Our target was a flavodoxin-like protein from Solobacterium: MTVLFINAAFRENSRTNALAQKYLSTLTDDIETVNLGEEDIQPLQKASLEKYCKDSHSHEFSDDMYRYAKQYAKADEIVIAAPFWNFGLPAVLHAYLELVCTQGLTFDLNKAGEYYSLCQAKKLVLILTAGGNVPENDCAISFIRTLCKEFWKIDDVRYYYADGIDLVGAYVNSKLEKVVKQYGNS

We began with this 67-residue minibinder: GPEELAEEALEEFEEILGAEVEAAEYEVDDDDDDDEVVVTMTVWVRDPDTGELTIYNFIVIHRRRRR

Backbone model:
């Protein structure tokens, strides 16, 4: 089995990358890594968008820009590490996912106009960290959840995240004490 | 069932951290309209070396296939 690790958590001493490395250490599978801090990924602009649309319409994906979608479709598990920025995902990860979400490579439409998946992955894990709280109506978790449901048809989706990691230890201990009192006899 | 999914997620989390969970609370949402089971957990983990306590959260979503 092949695990595709998409790393958008490439800053020195990234807390998100540290959590991701703990998860990856539990895996015995082969891990292929895409380090987005080292890739030359650009958002689609006028010329690249025109090519992208033409290629997608003709189902001609020989350009090297489609290597990410082809790699993504072949993975058995997807792992994404990203910091939670501005209620959402980093821009470079959105640019990567824009290329990954290529009709004819990771999803397609049947004759009834319904999306179906071209991905092999059965599981996706999104690993996030946030200095403050992640709200219920975030634009990171909900974005990935929608892609898994609508395009990739991945039924096992895990979001492992630590929020409030800039909070002091006294706060964390008091929150634990409340939970223990509530469920202490269970 | 949903309780079994929650326990499996907690066991996976303990593996990830290499540490025993000190406390956990969870909530299960079994949404028949979307054919999904959503387990939301808050987990407290104490670092055995430093004694530092960290809060982790996970959401496990399992969509039921009917075809």

The site centred on a target strand, Asp156 to Asp163, flanked by helices. The binder's third strand paired with it through backbone hydrogen bonds, while the binder's helix lay against target Lys22, Tyr23 and Tyr160. All structures and binding changes here were computed, not measured. Each step started from the best design so far, which we'll call the parent.

## Step 1: Position 16

We began in the binder's helix with isoleucine 16 to leucine; predicted affinity roughly matched the parent's. Leucine still rested against target Lys22 and Tyr23 but no longer reached Tyr160. The substitution was not kept.

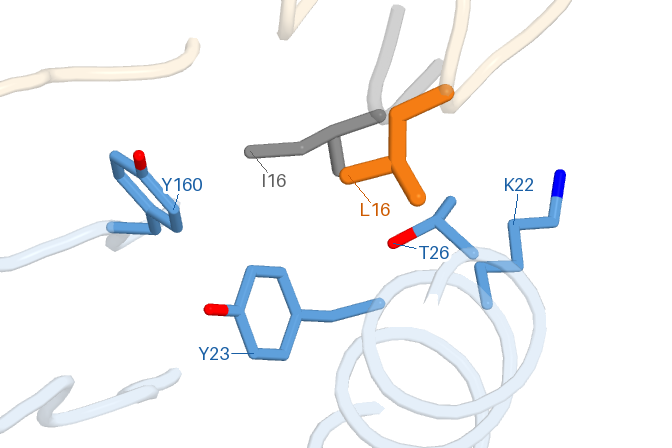
Isoleucine 16 (gray) to leucine (orange), with target Lys22, Tyr23 and Tyr160 (blue). Throughout, dashed lines are the polar contacts of just the one model drawn; the text follows the consensus of the predictions, so the two can differ.

## Step 2: Position 53

Next came leucine 53 to isoleucine, in the third strand. The computed verdict was neutral. The side chain held target Val172 but let go of Asn173 and Leu176, suggesting those two contacts mattered little. The parent stayed.

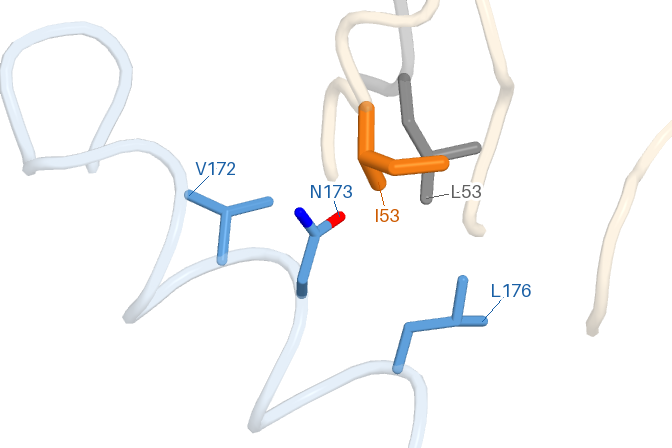
Leucine 53 to isoleucine, with target Val172, Asn173 and Leu176.

## Step 3: Positions 9, 22 and 53

Following alanine 9 to histidine, glutamate 22 to serine and leucine 53 to alanine, predicted binding was essentially unaltered. The first two positions only grazed the target, before and after, and Ala53 gave up most of leucine's packing. None was retained.

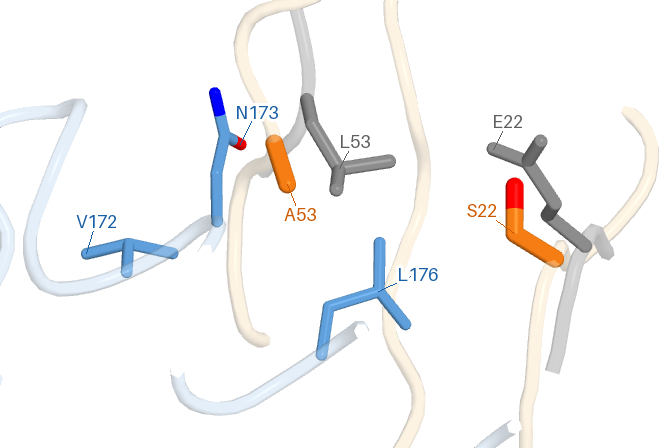
Leucine 53 to alanine and glutamate 22 to serine, with target Val172 and Leu176.

## Step 4: Position 23

The alanine 23 to valine variant was predicted to bind better, and became the parent. Direct contacts didn't explain it: this first-strand alanine had brushed target Leu176 and Val180, while valine touched nothing consistently there. Binder Phe13 gained packing against target Tyr160, but that had also happened in steps 2 and 3.

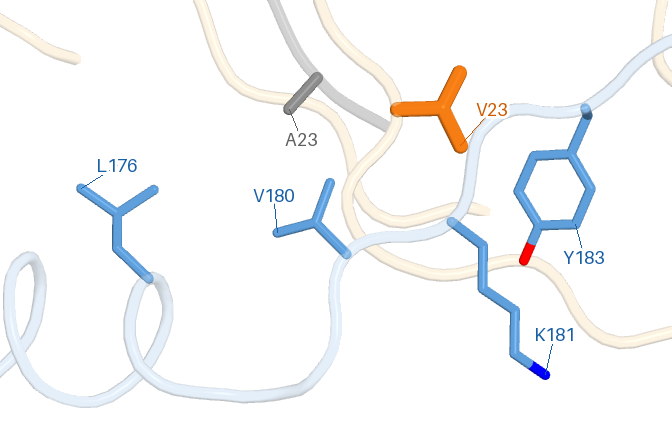
Alanine 23 to valine, with target Leu176 and Val180.

## Step 5: Positions 16, 24 and 62

After isoleucine 16 to valine, alanine 24 to leucine and histidine 62 to lysine, the modelled binder held on more tightly than the parent. Val16 kept target Lys22 and Tyr23, the longer Leu24 settled against target Val179, and Lys62 formed a salt bridge with target Asp156. Any of them could have helped, and all three were carried forward.

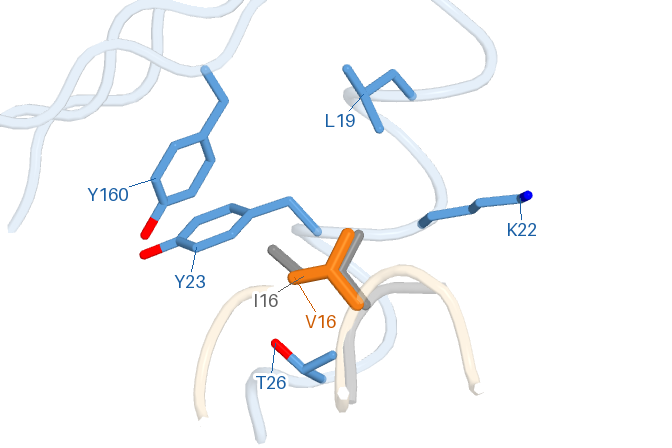
Isoleucine 16 to valine, with target Lys22, Tyr23 and Tyr160.

## Step 6: Positions 53, 54 and 56

With leucine 53 to glutamate, threonine 54 to arginine and tyrosine 56 to leucine, predicted affinity decreased. Glu53 lost the hydrophobic contact with target Leu176, Arg54 scarcely reached target Ile165, and Leu56 still met target Ala162. The cost couldn't be assigned to one substitution, and all were dropped.

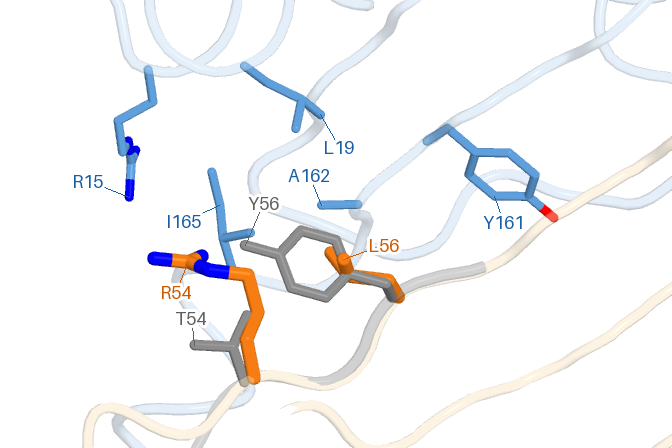
Tyrosine 56 to leucine and threonine 54 to arginine, with target Ala162 and Ile165.

## Step 7: Position 61

For isoleucine 61 to arginine, the computed verdict was a loss. This third-strand isoleucine had lain against target Arg145 and Tyr159. Arginine preserved the backbone pairing but left Tyr159 and put a positive charge beside Arg145, probably adding repulsion. Isoleucine stayed.

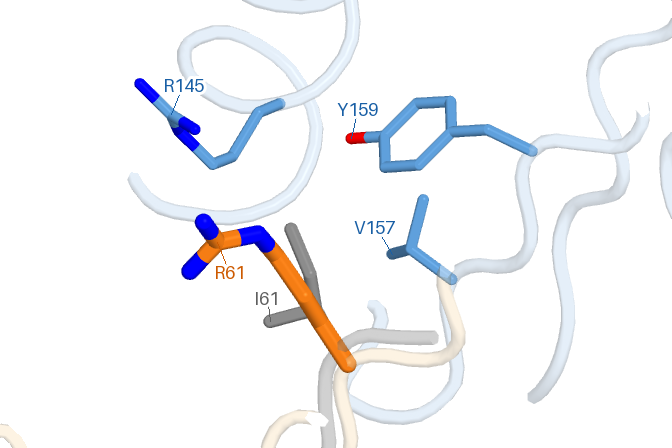
Isoleucine 61 to arginine, with target Arg145, Val157 and Tyr159.

## Step 8: Position 13

Following phenylalanine 13 to leucine, in the helix, predicted binding was reduced. Both side chains touched target Tyr160, but the broad aromatic ring may have fitted it better, or better supported the binder's own core. Phenylalanine remained.

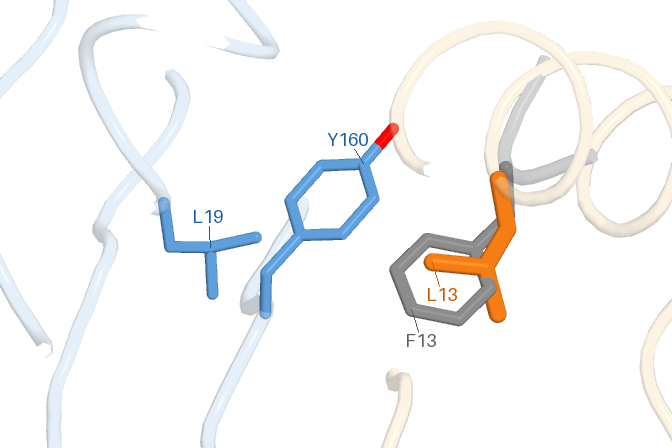
Phenylalanine 13 to leucine, with target Leu19 and Tyr160.

## Step 9: Positions 17 and 60

The variant with leucine 17 to glutamine and valine 60 to glutamate was predicted to bind far worse, and was discarded. Leu17 had skimmed target Leu19, and Val60 had rested on target Arg158. The new complex couldn't be modelled reliably, so contacts offered no explanation; two polar replacements might have unsettled the fold.

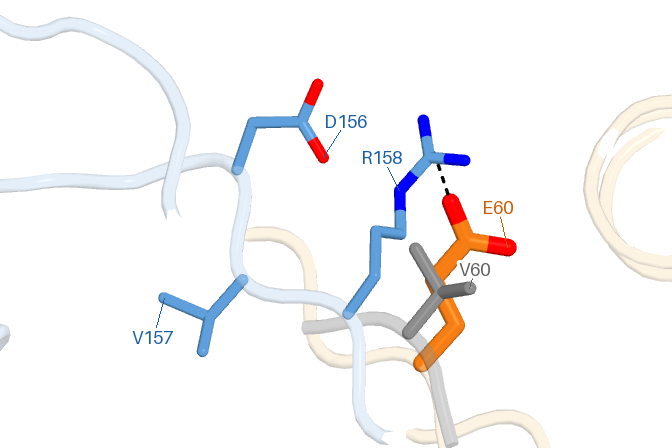
Valine 60 to glutamate, with target Asp156, Val157 and Arg158.

## Step 10: Position 12

After glutamate 12 to proline, the binder was expected to hold on more loosely. Glutamate had made salt bridges to target Lys123 and Arg158 and a hydrogen bond to Tyr160. Proline traded these for packing against target Tyr23 and Thr26, and may also have distorted the helix. Glutamate stayed.

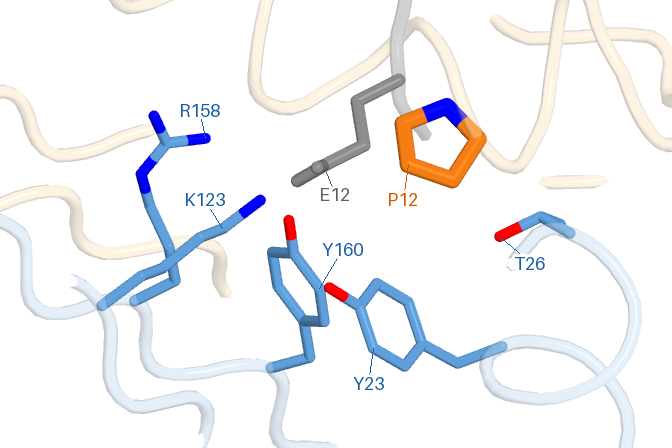
Glutamate 12 to proline, with target Tyr23, Lys123, Arg158 and Tyr160.

## Step 11: Position 65

With arginine 65 to glutamine, in the binder's tail, predicted affinity was about level with the parent's. A glancing contact with target Asp155 became a hydrogen bond, perhaps worth little in competition with water. The parent was unchanged.

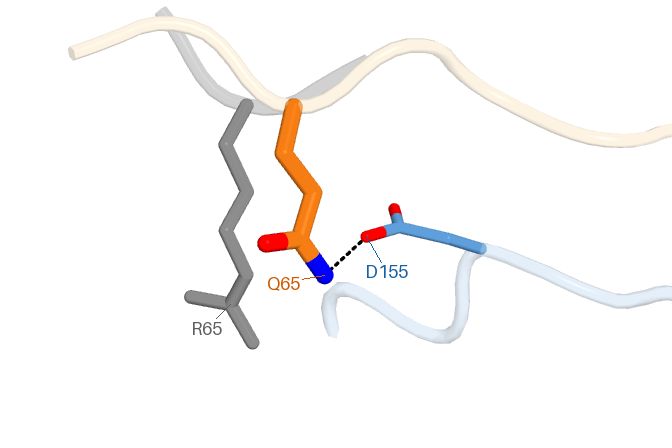
Arginine 65 to glutamine, with target Asp155.

## Step 12: Positions 24, 56 and 63

Then came leucine 24 to phenylalanine, tyrosine 56 to phenylalanine and arginine 63 to leucine. The computed verdict was a large loss. The original residues had contacted target Val179, Ala162 and Asp155, respectively, with Arg63 also reaching target Lys149 and Ile154. No trustworthy placement emerged for the variant, leaving the cause unresolved, and it was set aside.

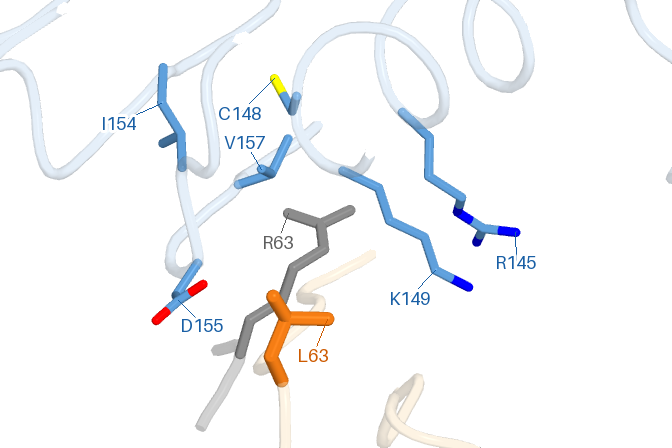
Arginine 63 to leucine, with target Lys149, Ile154 and Asp155.

## Step 13: Position 13

Following phenylalanine 13 to valine, predicted binding was sharply reduced. The binder's position became too uncertain to tell what replaced the contact with target Tyr160. Together with step 8, this suggested a need for bulk, although valine also suits helices poorly. Phenylalanine again remained.

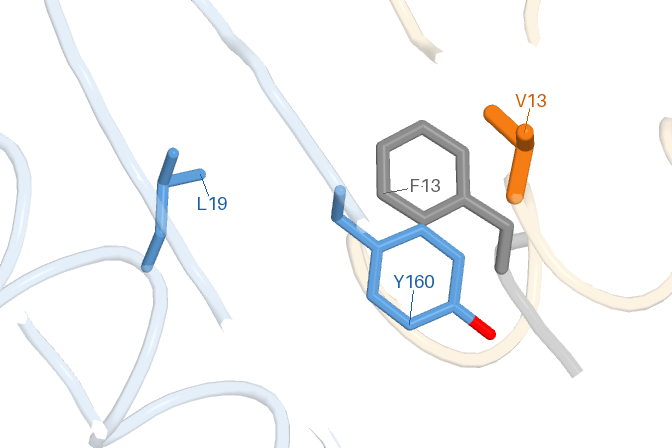
Phenylalanine 13 to valine, with target Leu19 and Tyr160.

## Step 14: Positions 15 and 58

The variant with glutamate 15 to lysine and phenylalanine 58 to leucine was predicted to bind far better, and became the parent. The positions kept their respective target partners, Thr26 and Tyr160, while binder Glu12 gained packing against target Tyr23 and Tyr160. Perhaps the smaller leucine let the helix settle, but the charge reversal could equally have contributed.

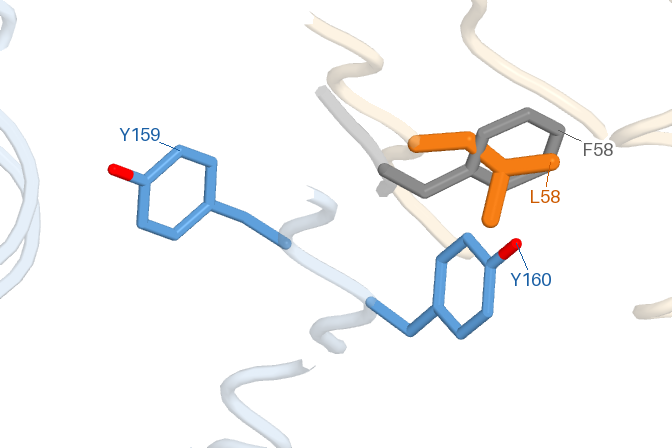
Phenylalanine 58 to leucine, with target Tyr159 and Tyr160.

## Step 15: Positions 17 and 36

After leucine 17 to alanine and glutamate 36 to aspartate, the modelled grip was looser than the parent's. Asp36 gained a salt bridge to target Arg145, while Ala17 lost only a faint touch on target Leu19. Those contacts didn't account for the decline, and neither substitution was kept.

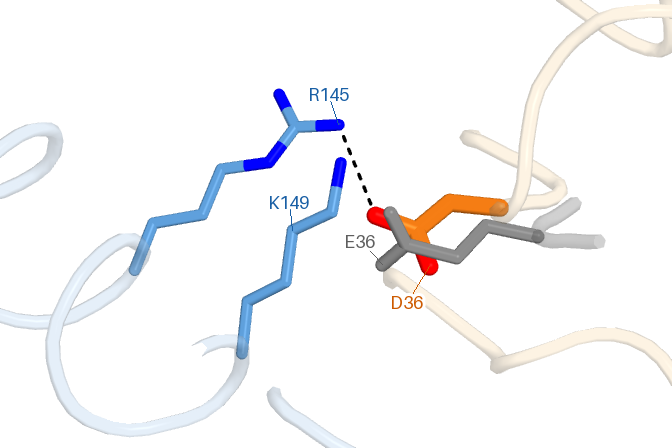
Glutamate 36 to aspartate, with target Arg145 and Lys149.

## Step 16: Positions 16 and 56

With valine 16 to isoleucine and tyrosine 56 to phenylalanine, predicted affinity fell. Ile16 added contacts with target Leu19 and Tyr160, while Phe56, lacking the hydroxyl, kept target Ala162 but lost Leu19. Either crowding or the missing hydroxyl might have been responsible. The parent stood.

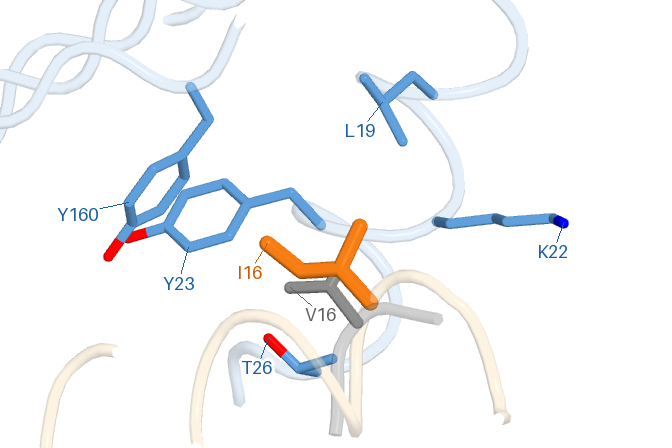
Valine 16 to isoleucine, with target Leu19, Lys22, Tyr23 and Tyr160.

## Step 17: Position 61

For isoleucine 61 to tryptophan, the predicted result was a loss. The large ring touched target Arg145, Lys149, Asp155 and Val157, yet, like arginine earlier, it left Tyr159. That particular fit seemed to matter more than broad contact, and isoleucine stayed.

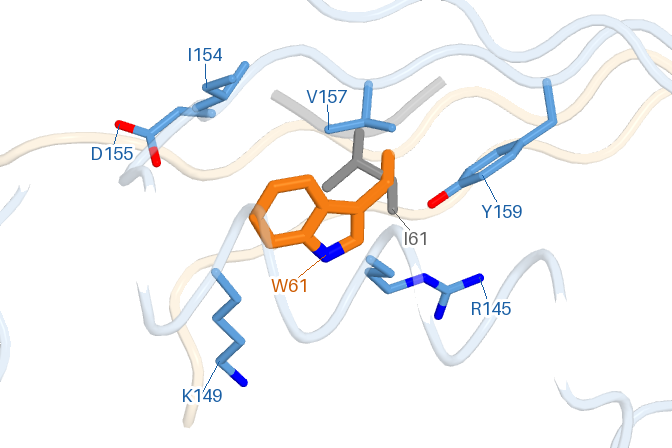
Isoleucine 61 to tryptophan, with target Arg145, Lys149, Asp155 and Tyr159.

## Step 18: Position 60

Following valine 60 to alanine, predicted binding was much the same. Packing against target Arg158 dwindled to a light touch, suggesting that valine's bulk was dispensable. The substitution was not adopted.

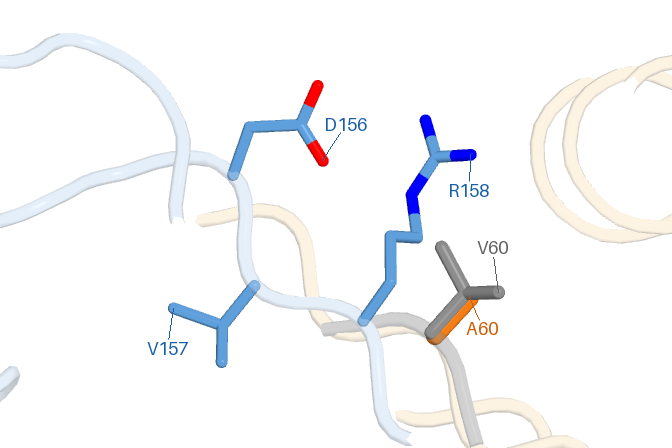
Valine 60 to alanine, with target Val157 and Arg158.

## What the predictions favored

The best design came from step 14. It carried Lys15, Val16, Val23, Leu24, Leu58 and Lys62, and was predicted to bind far better than the start, with a confidently modelled interface.

Its sequence was: GPEELAEEALEEFEKVLGAEVEVLEYEVDDDDDDDEVVVTMTVWVRDPDTGELTIYNLIVIKRRRRR

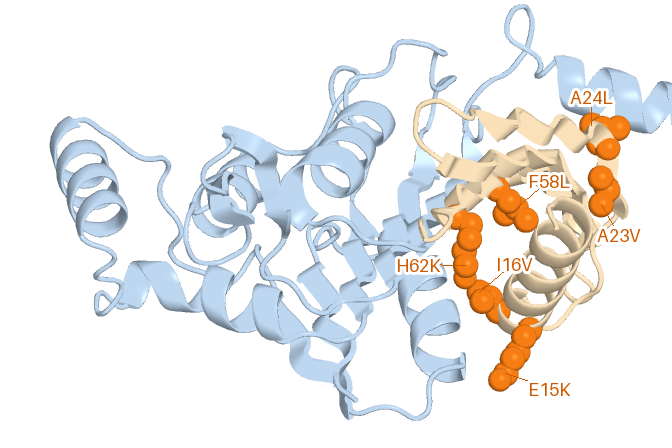
The final complex, with the target pale blue, the binder pale orange and the substituted side chains as orange spheres.

So what did this target want? The predictions favored a binder strand whose positions 57, 59, 61 and 63 paired with the backbone of target Tyr161, Tyr159, Val157 and Asp155. Along it, medium-sized hydrophobic side chains at 59 and 61 covered target Tyr159, and positive ones at 62 and 63 met target Asp156 and Asp155.

Around target Tyr160, they favored an aromatic ring at binder position 13 and a glutamate at 12 that also reached target Lys123 and Arg158. Binder Lys15 and Leu58 were favored as a pair, and Val16, Leu24 and Lys62 as a group; Val23 helped alone, apparently indirectly.

The predictions tolerated some change at binder positions 53, 60 and 65. They argued against shrinking Phe13, placing proline at 12, or putting arginine or tryptophan at 61. Every variant that replaced binder Leu17 or Tyr56 also fared worse, though neither was changed on its own.